The target is a bacterial GTP pyrophosphokinase: MLEQAITIAVNAHQGQKDKNGMPYILHPLRIMFQGKNLDEKIVGVLHDTLEDTNITAEYLRSNGFPEHIIEAIIIVSRLETETYEEFILKTKQNTLAKQIKIYDLTDNLDVKRLTFVSTTDAERMNKYLKALQVLQTD

The starting binder is a nanobody, numbered sequentially along its chain: QVQLVESGGGLVRTGGSLRLSCAASGSNLSDYDFKWYRQAPGLQREWIATINILRETKYASSVEGRFTGSRENEETVYLYLNNLEPEDTAVYYCEVSRGFGDPAYWGQGTQVTVSS

Predicted starting complex, target first:
């Protein structure tokens, strides 16, 4: 199942680049490697596929992924109708989605990938730090 | 996902002006910074302008004073190219990005050709 998830993610993100011009797939792979079990690794590598690619929940279901995996991927995909705060509170309520969002925020806060911290970078980092604090408190 | 379409390129004489447009479609466009790049034949792609989410603008020294970027709304940015020189001949691209947890998205580019 994990090999299938990696294959789907690699194919779906093909040609996408991050803001430094590196292959975007490296981000989902870094999230996957933070995972402590197979469920976390699968959701980690697939966590951006609904938001950033043409992959659908139905496609994942037809490929045999169990509903708790698909549900977590849906939950970590921000809806147009959600504020960022509402989105973070939503992810907090699902144990798997919460953990994946923590890994995602941790990766996004790795400032050494920036050559300079602009004003908008700093604002984005503060938003991420606040979200991380919300997710890590009871 | 974000899709970008540049337009407004063309052939213009030295000293002429053009307005380039970048039209974006997709989710959460207010979260993205817009940038303009250009790529001249045989050269690497060059950053030329940024219009951030606060509508602040920055320019490469090679174009400062001649090019002006503006963000009309969350979906549309312009680049006004003034006092064009043959050295400005390039394919002009727009790019949007936000954090490292999201891909950067690029348009296909629009050709600007400046004749002597």
């Amino acid at each position: 199942m994990l090999e299938q998830a990696i294959t789907i993610a690699v194919n779906a993100h093909q040609g996408q680049k991050d803001k430094n011009g590196m292959p975007y797939i490296l981000h989902p792979l870094r999230i996957m490697f933070q995972g402590k079990n197979l469920d976390e690794k699968i959701v980690g590598v697939l966590h951006d596929t609904l938001e950033d690619t043409n992959i659908t929940a139905e496609y994942l279901r037809s490929n045999g992924f169990p509903e708790h995996i698909i549900e977590a991927i849906i939950i970590v995909s921000r809806l147009e109708t959600e504020t960022y705060e509402e989105f973070i509170l939503k992810t907090k309520q699902n144990t798997l989605a919460k953990q994946i969002k923590i890994y995602d925020l941790t990766d996004n806060l790795d400032v050494k990938r920036l050559t300079f911290v602009s004003t908008t970078d700093a604002e984005r980092m503060n938003k991420y730090l606040k979200a991380l604090q919300v997710l890590q408190t009871d | 996902q974000v899709q970008l379409v540049e337009s407004g390129g063309g052939l213009v004489r030295t000293g002429g002006s053009l307005r380039l447009s970048c039209a974006a479609s997709g989710s959460n466009l207010s979260d993205y910074d817009f940038k303009w790049y250009r790529q001249a034949p045989g050269l690497q792609r060059e950053w030329i302008a940024t219009i951030n989410i606060l509508r602040e603008t920055k320019y490469a020294s090679s174009v400062e004073g001649r090019f002006t970027g503006s963000r009309e709304n969350e979906e549309t940015v312009y680049l006004y190219l003034n006092n064009l020189e043959p050295e400005d001949t390039a394919v002009y691209y727009c790019e949007v990005s936000r954090g490292f947890g999201d891909p950067a998205y690029w348009g296909q580019g629009t050709q600007v050709t400046v004749s002597s």

All structures and effects on binding here come from a model, and none was measured.

## Candidate 1

L54K+F100N replaces two hydrophobic side chains: L54 in CDR2 rests against target T120, and F100 in CDR3 against target D18, K19, N20, R113 and L114. The pair is predicted to be harmful and is dropped. The model cannot place this binder reliably, perhaps because polar replacements give up nonpolar packing.

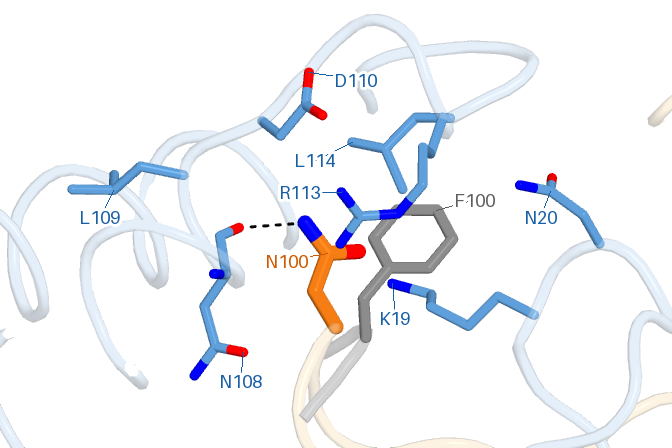
F100N near target K19, R113 and L114, with the old side chain gray, the new one orange and target residues blue. Here and below, any dashes link polar atoms that lie close in one sampled model; some don't hold up in repeat predictions, and the text doesn't count them.

## Candidate 2

I53F+F100L revisits F100 and changes I53, which lies against target T120. This candidate is more likely to bind, by the model, and becomes the running best. F53 still meets T120, while L100 keeps target K19, R113 and L114. Both positions stay hydrophobic, but the contacts do not reveal which change helps.

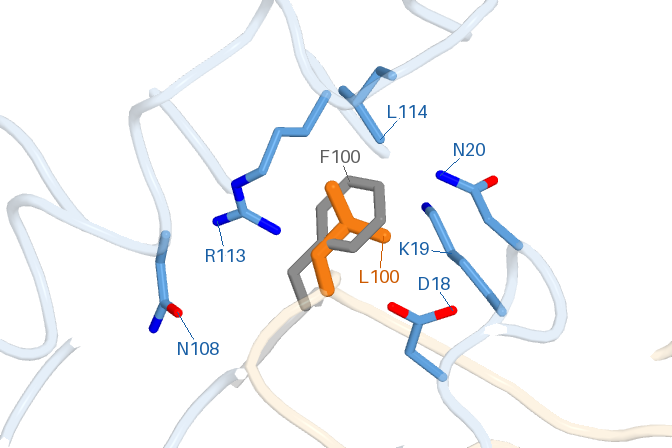
F100L beside target K19, R113 and L114.

## Candidate 3

In D33N+G99A+P103A+Y105R, D33 hydrogen-bonds to target T120 and P103 nestles against target Q16, Y24 and D52, while G99 and Y105 only graze the target. The set is expected to hurt badly. No dependable complex emerges; losing proline's ring may cost both packing and loop rigidity.

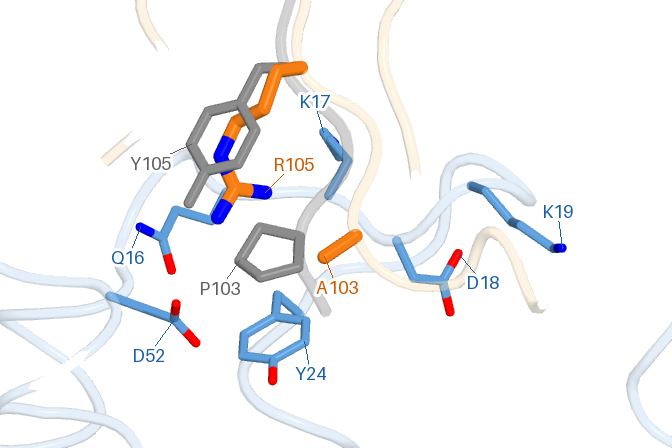
P103A and Y105R overlaid on the earlier pose, near target Q16, Y24 and D52.

## Candidate 4

S27T+N28Q+R98H+A104G changes two CDR1 residues that brush target E80, along with R98, salt-bridged to target E51, and A104, backbone-bonded to target K17. It is predicted to be strongly deleterious. The binding position becomes uncertain, possibly because histidine is too short and too weakly charged to replace arginine.

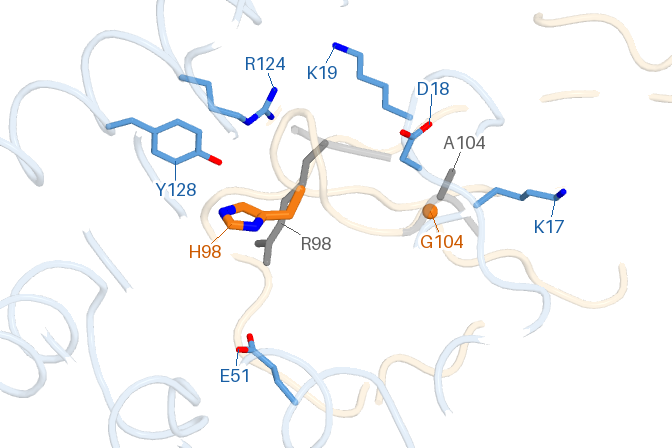
R98H and A104G with target K17, E51 and R124.

## Candidate 5

E56L+G101Y alters E56, just within reach of target T119, and G101, whose backbone hydrogen-bonds to target Y24 and N108. By the model, binding is much less likely. Y101 presses against target D107, N108, R113 and L114, but the nanobody shifts, and its D33 and F53 leave target T120. The bulky ring probably cannot fit without displacing the binder.

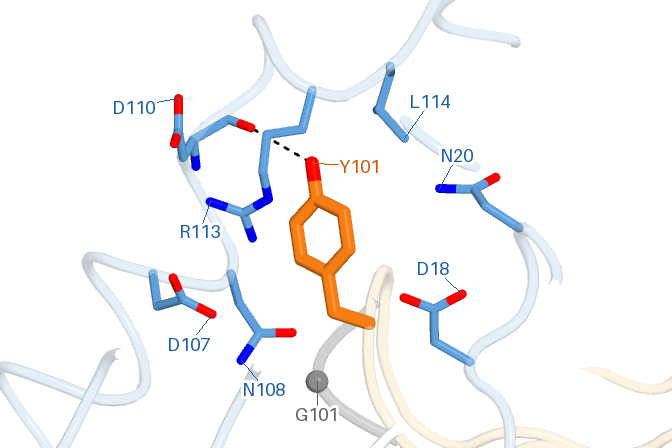
G101Y among target D107, N108, R113 and L114.

## Candidate 6

S97D+L100F+G101N+D102S stays within CDR3. S97 and L100 both touch target K19, G101 makes its backbone bonds, and D102 sits close to the target's similarly charged E51 and D52. The combination is predicted to be neutral, so candidate 2 remains the running best. N101 hydrogen-bonds to target N108 and S102 removes the charge conflict, but binder D33 and L54 lose target T120. Gains and losses may cancel.

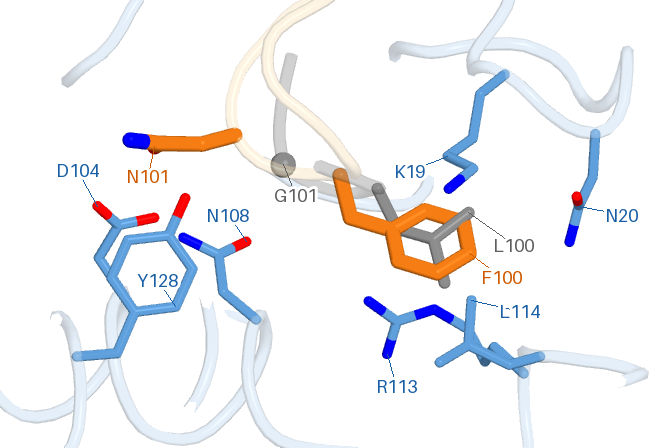
L100F and G101N near target N108, R113 and L114.

## Candidate 7

D102S+A104D changes the aspartate facing target E51 and D52 and the alanine backbone-bonded to target K17. The pair is predicted to be beneficial and joins the running best. Binder D104 keeps that bond and adds packing against target D18 and K19, while binder N28 engages target R78, L79 and E80. Less repulsion at 102 may contribute, although the same serine brought no net gain in candidate 6.

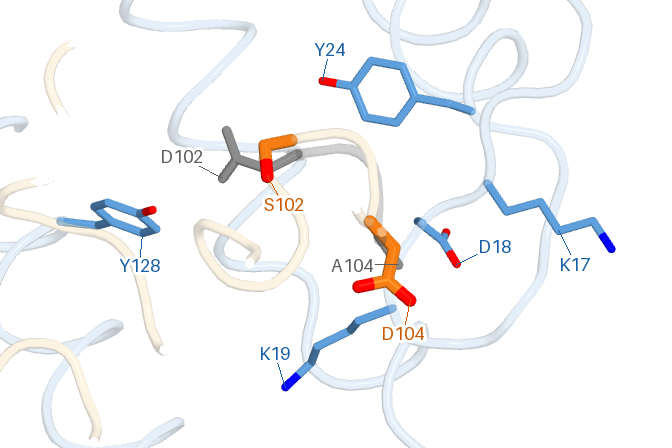
D102S and A104D beside target K17, D18, K19 and Y24.

## Candidate 8

D33Y+P103Y puts tyrosines in place of D33, now salt-bridged to target R124, and P103, against target Q16, Y24 and D52. The prediction is that this is very harmful. The model finds no convincing arrangement, plausibly because a charge pair disappears and large rings crowd the interface.

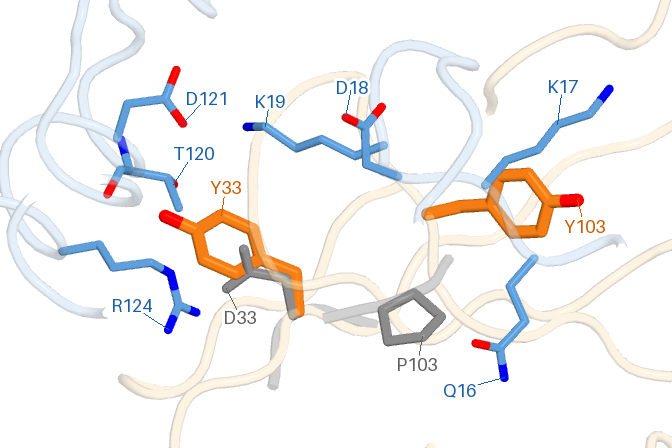
D33Y and P103Y overlaid on the earlier pose, near target Q16, K17 and R124.

## Candidate 9

L54Y+E56I+S97E+L100V changes L54 and E56, both by target E123; S97, which skims target K19 and R124; and L100, against target K19, R113 and L114. This binder is far less likely to bind, by the model. Its placement is unresolved, leaving the cause unclear, though valine may be too short for leucine's site.

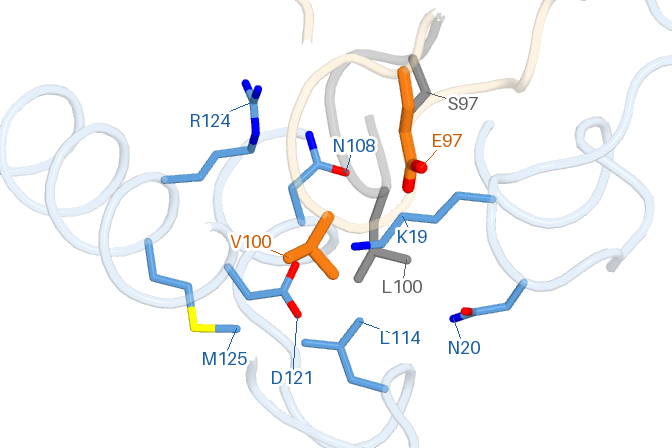
S97E and L100V overlaid on the earlier pose, near target K19, L114 and R124.

## Candidate 10

In N28L+G99T, N28 hydrogen-bonds to the target backbone at L79, E80 and E82, while G99 hardly reaches target K19 and R124. These changes are expected to hurt considerably. L28 keeps some packing but loses the hydrogen bonds, and T99 gains contact with target N108, R124 and Y128. The new contacts apparently cannot repay the loss of asparagine's amide or glycine's flexibility.

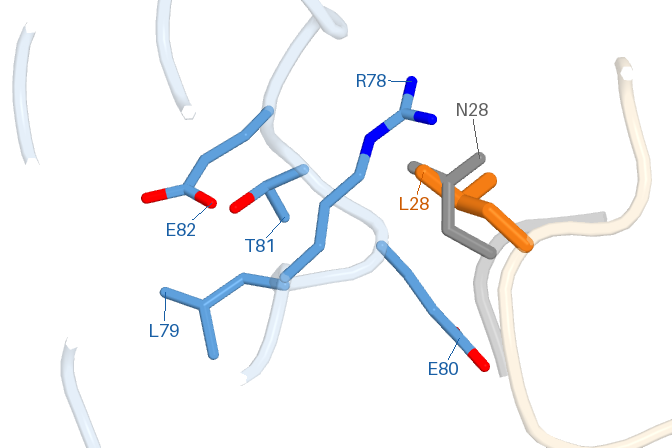
N28L beside the target loop from R78 to E82.

## Candidate 11

G99P+G101R replaces two CDR3 glycines, the first in faint contact with target K19 and R124, the second backbone-bonded to target Y24. A strongly deleterious effect is predicted, with no trustworthy pose. Proline restricts the backbone and arginine needs room, so either could distort the loop.

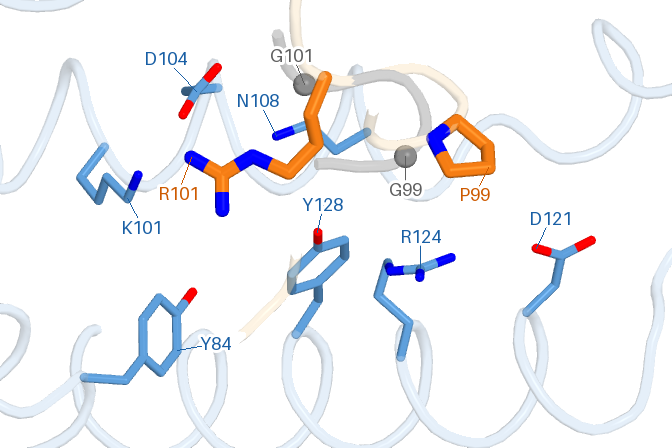
G99P and G101R near target N108, R124 and Y128.

## Candidate 12

S30D+Y32S+N52Y+R98W spans all three CDRs. S30 hydrogen-bonds to target R78, Y32 is marginal, N52 hydrogen-bonds to target T120, and R98 pairs with target E51. The model makes binding far less likely and cannot settle on a complex. Tryptophan cannot form arginine's salt bridge, which is one possible cause among several.

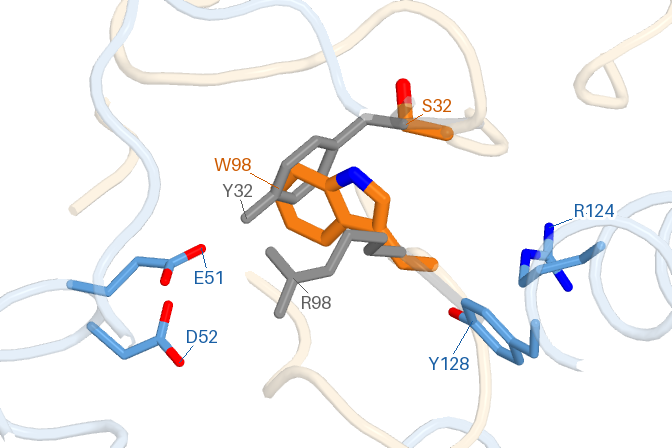
Y32S and R98W near target E51, D52 and R124.

## Candidate 13

S27R+P103A changes S27, backbone-bonded to target E80, and P103, lying against target Q16, Y24 and D52. It is predicted to be highly harmful. R27 forms salt bridges with target E51 and D52, but binder R98 loses its bridge to E51, and A103 no longer reaches target D52. The added arginine may simply compete with the existing one.

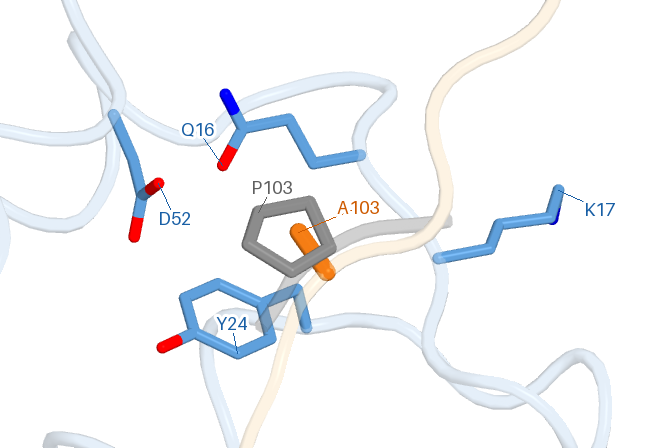
P103A beside target Q16, Y24 and D52.

## Candidate 14

D33H+P103L again changes the partner of target R124 and the proline against target Y24. This is expected to hurt greatly, and the binder has no reliable placement. Hydrophobicity alone may not suffice at 103, but every test there includes other changes, here the loss of D33's charge.

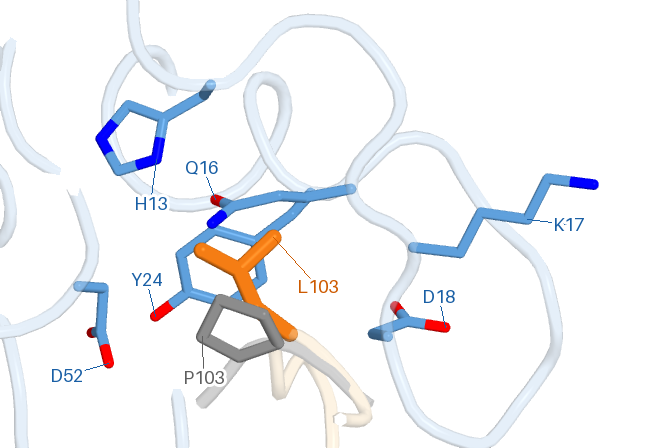
P103L overlaid on the earlier pose, near target Q16, Y24 and D52.

## Candidate 15

D31G+L100V trims D31, salt-bridged to target R78 and K127, and L100, against target K19, R113 and L114. Binding becomes much less likely, by the model. The nanobody moves, G31 only brushes target R78, and V100 has no stable partner. Shortening both side chains probably removes anchors in separate loops.

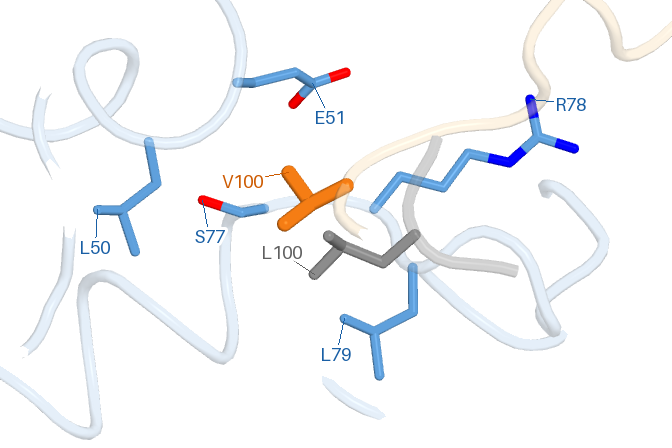
L100V with the old binder overlaid on the new pose, near target L50, E51 and R78.

## Candidate 16

In D31E+E56K+S97D+D104A, D31 pairs with target R78 and K127, E56 faces the like charge of target E123, S97 skims target K19, and binder D104 contacts target K17, D18 and K19. The set is predicted to be helpful and becomes the running best. E31 keeps its salt bridges and adds packing on R78, K56 pairs with E123, D97 rests against K19, and A104 retains the backbone bond to K17. Turning repulsion into attraction at 56 is a plausible reason, though no change is tested alone.

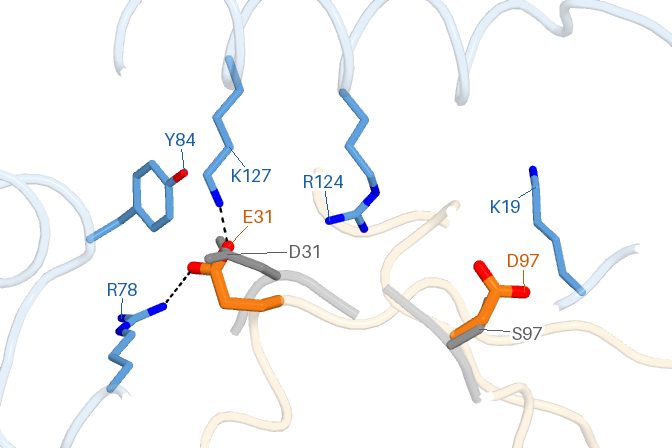
D31E and S97D with target K19, R78 and K127.

## What the target wants

Candidate 16 is the best overall, carrying D31E+I53F+E56K+S97D+F100L+D102S, and by the model it is far more likely to bind than the starting nanobody: QVQLVESGGGLVRTGGSLRLSCAASGSNLSEYDFKWYRQAPGLQREWIATINFLRKTKYASSVEGRFTGSRENEETVYLYLNNLEPEDTAVYYCEVDRGLGSPAYWGQGTQVTVSS

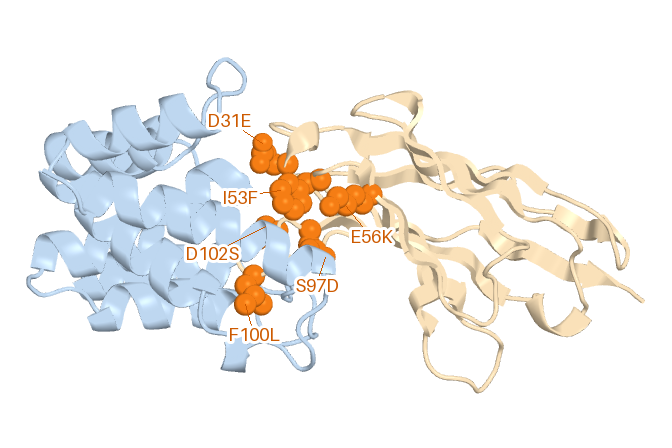
The final complex, with the target pale blue, the binder pale orange and side chains that differ from the start as orange spheres.

These preferences are inferred from changes made in groups. The predictions favor complementary charges: acids at binder 31 and 33 for target R78, K127 and R124, lysine at 56 for target E123, and arginine at 98 for target E51 or D52. Neutral serine suits 102, where aspartate faces those same acids.

They also favor leucine or phenylalanine at binder 100 against target R113 and L114, proline at 103 against target Y24, and hydrophobic residues at 53 and 54 along the target helix bearing E123. Asparagines at binder 28 and 52 supply hydrogen bonds, and alanine or aspartate at 104 preserves the backbone bond to target K17.

The predictions argue against replacing binder G99, putting bulky residues at 101, using valine or asparagine at 100, or trading established salt bridges and hydrogen bonds for extra contacts elsewhere.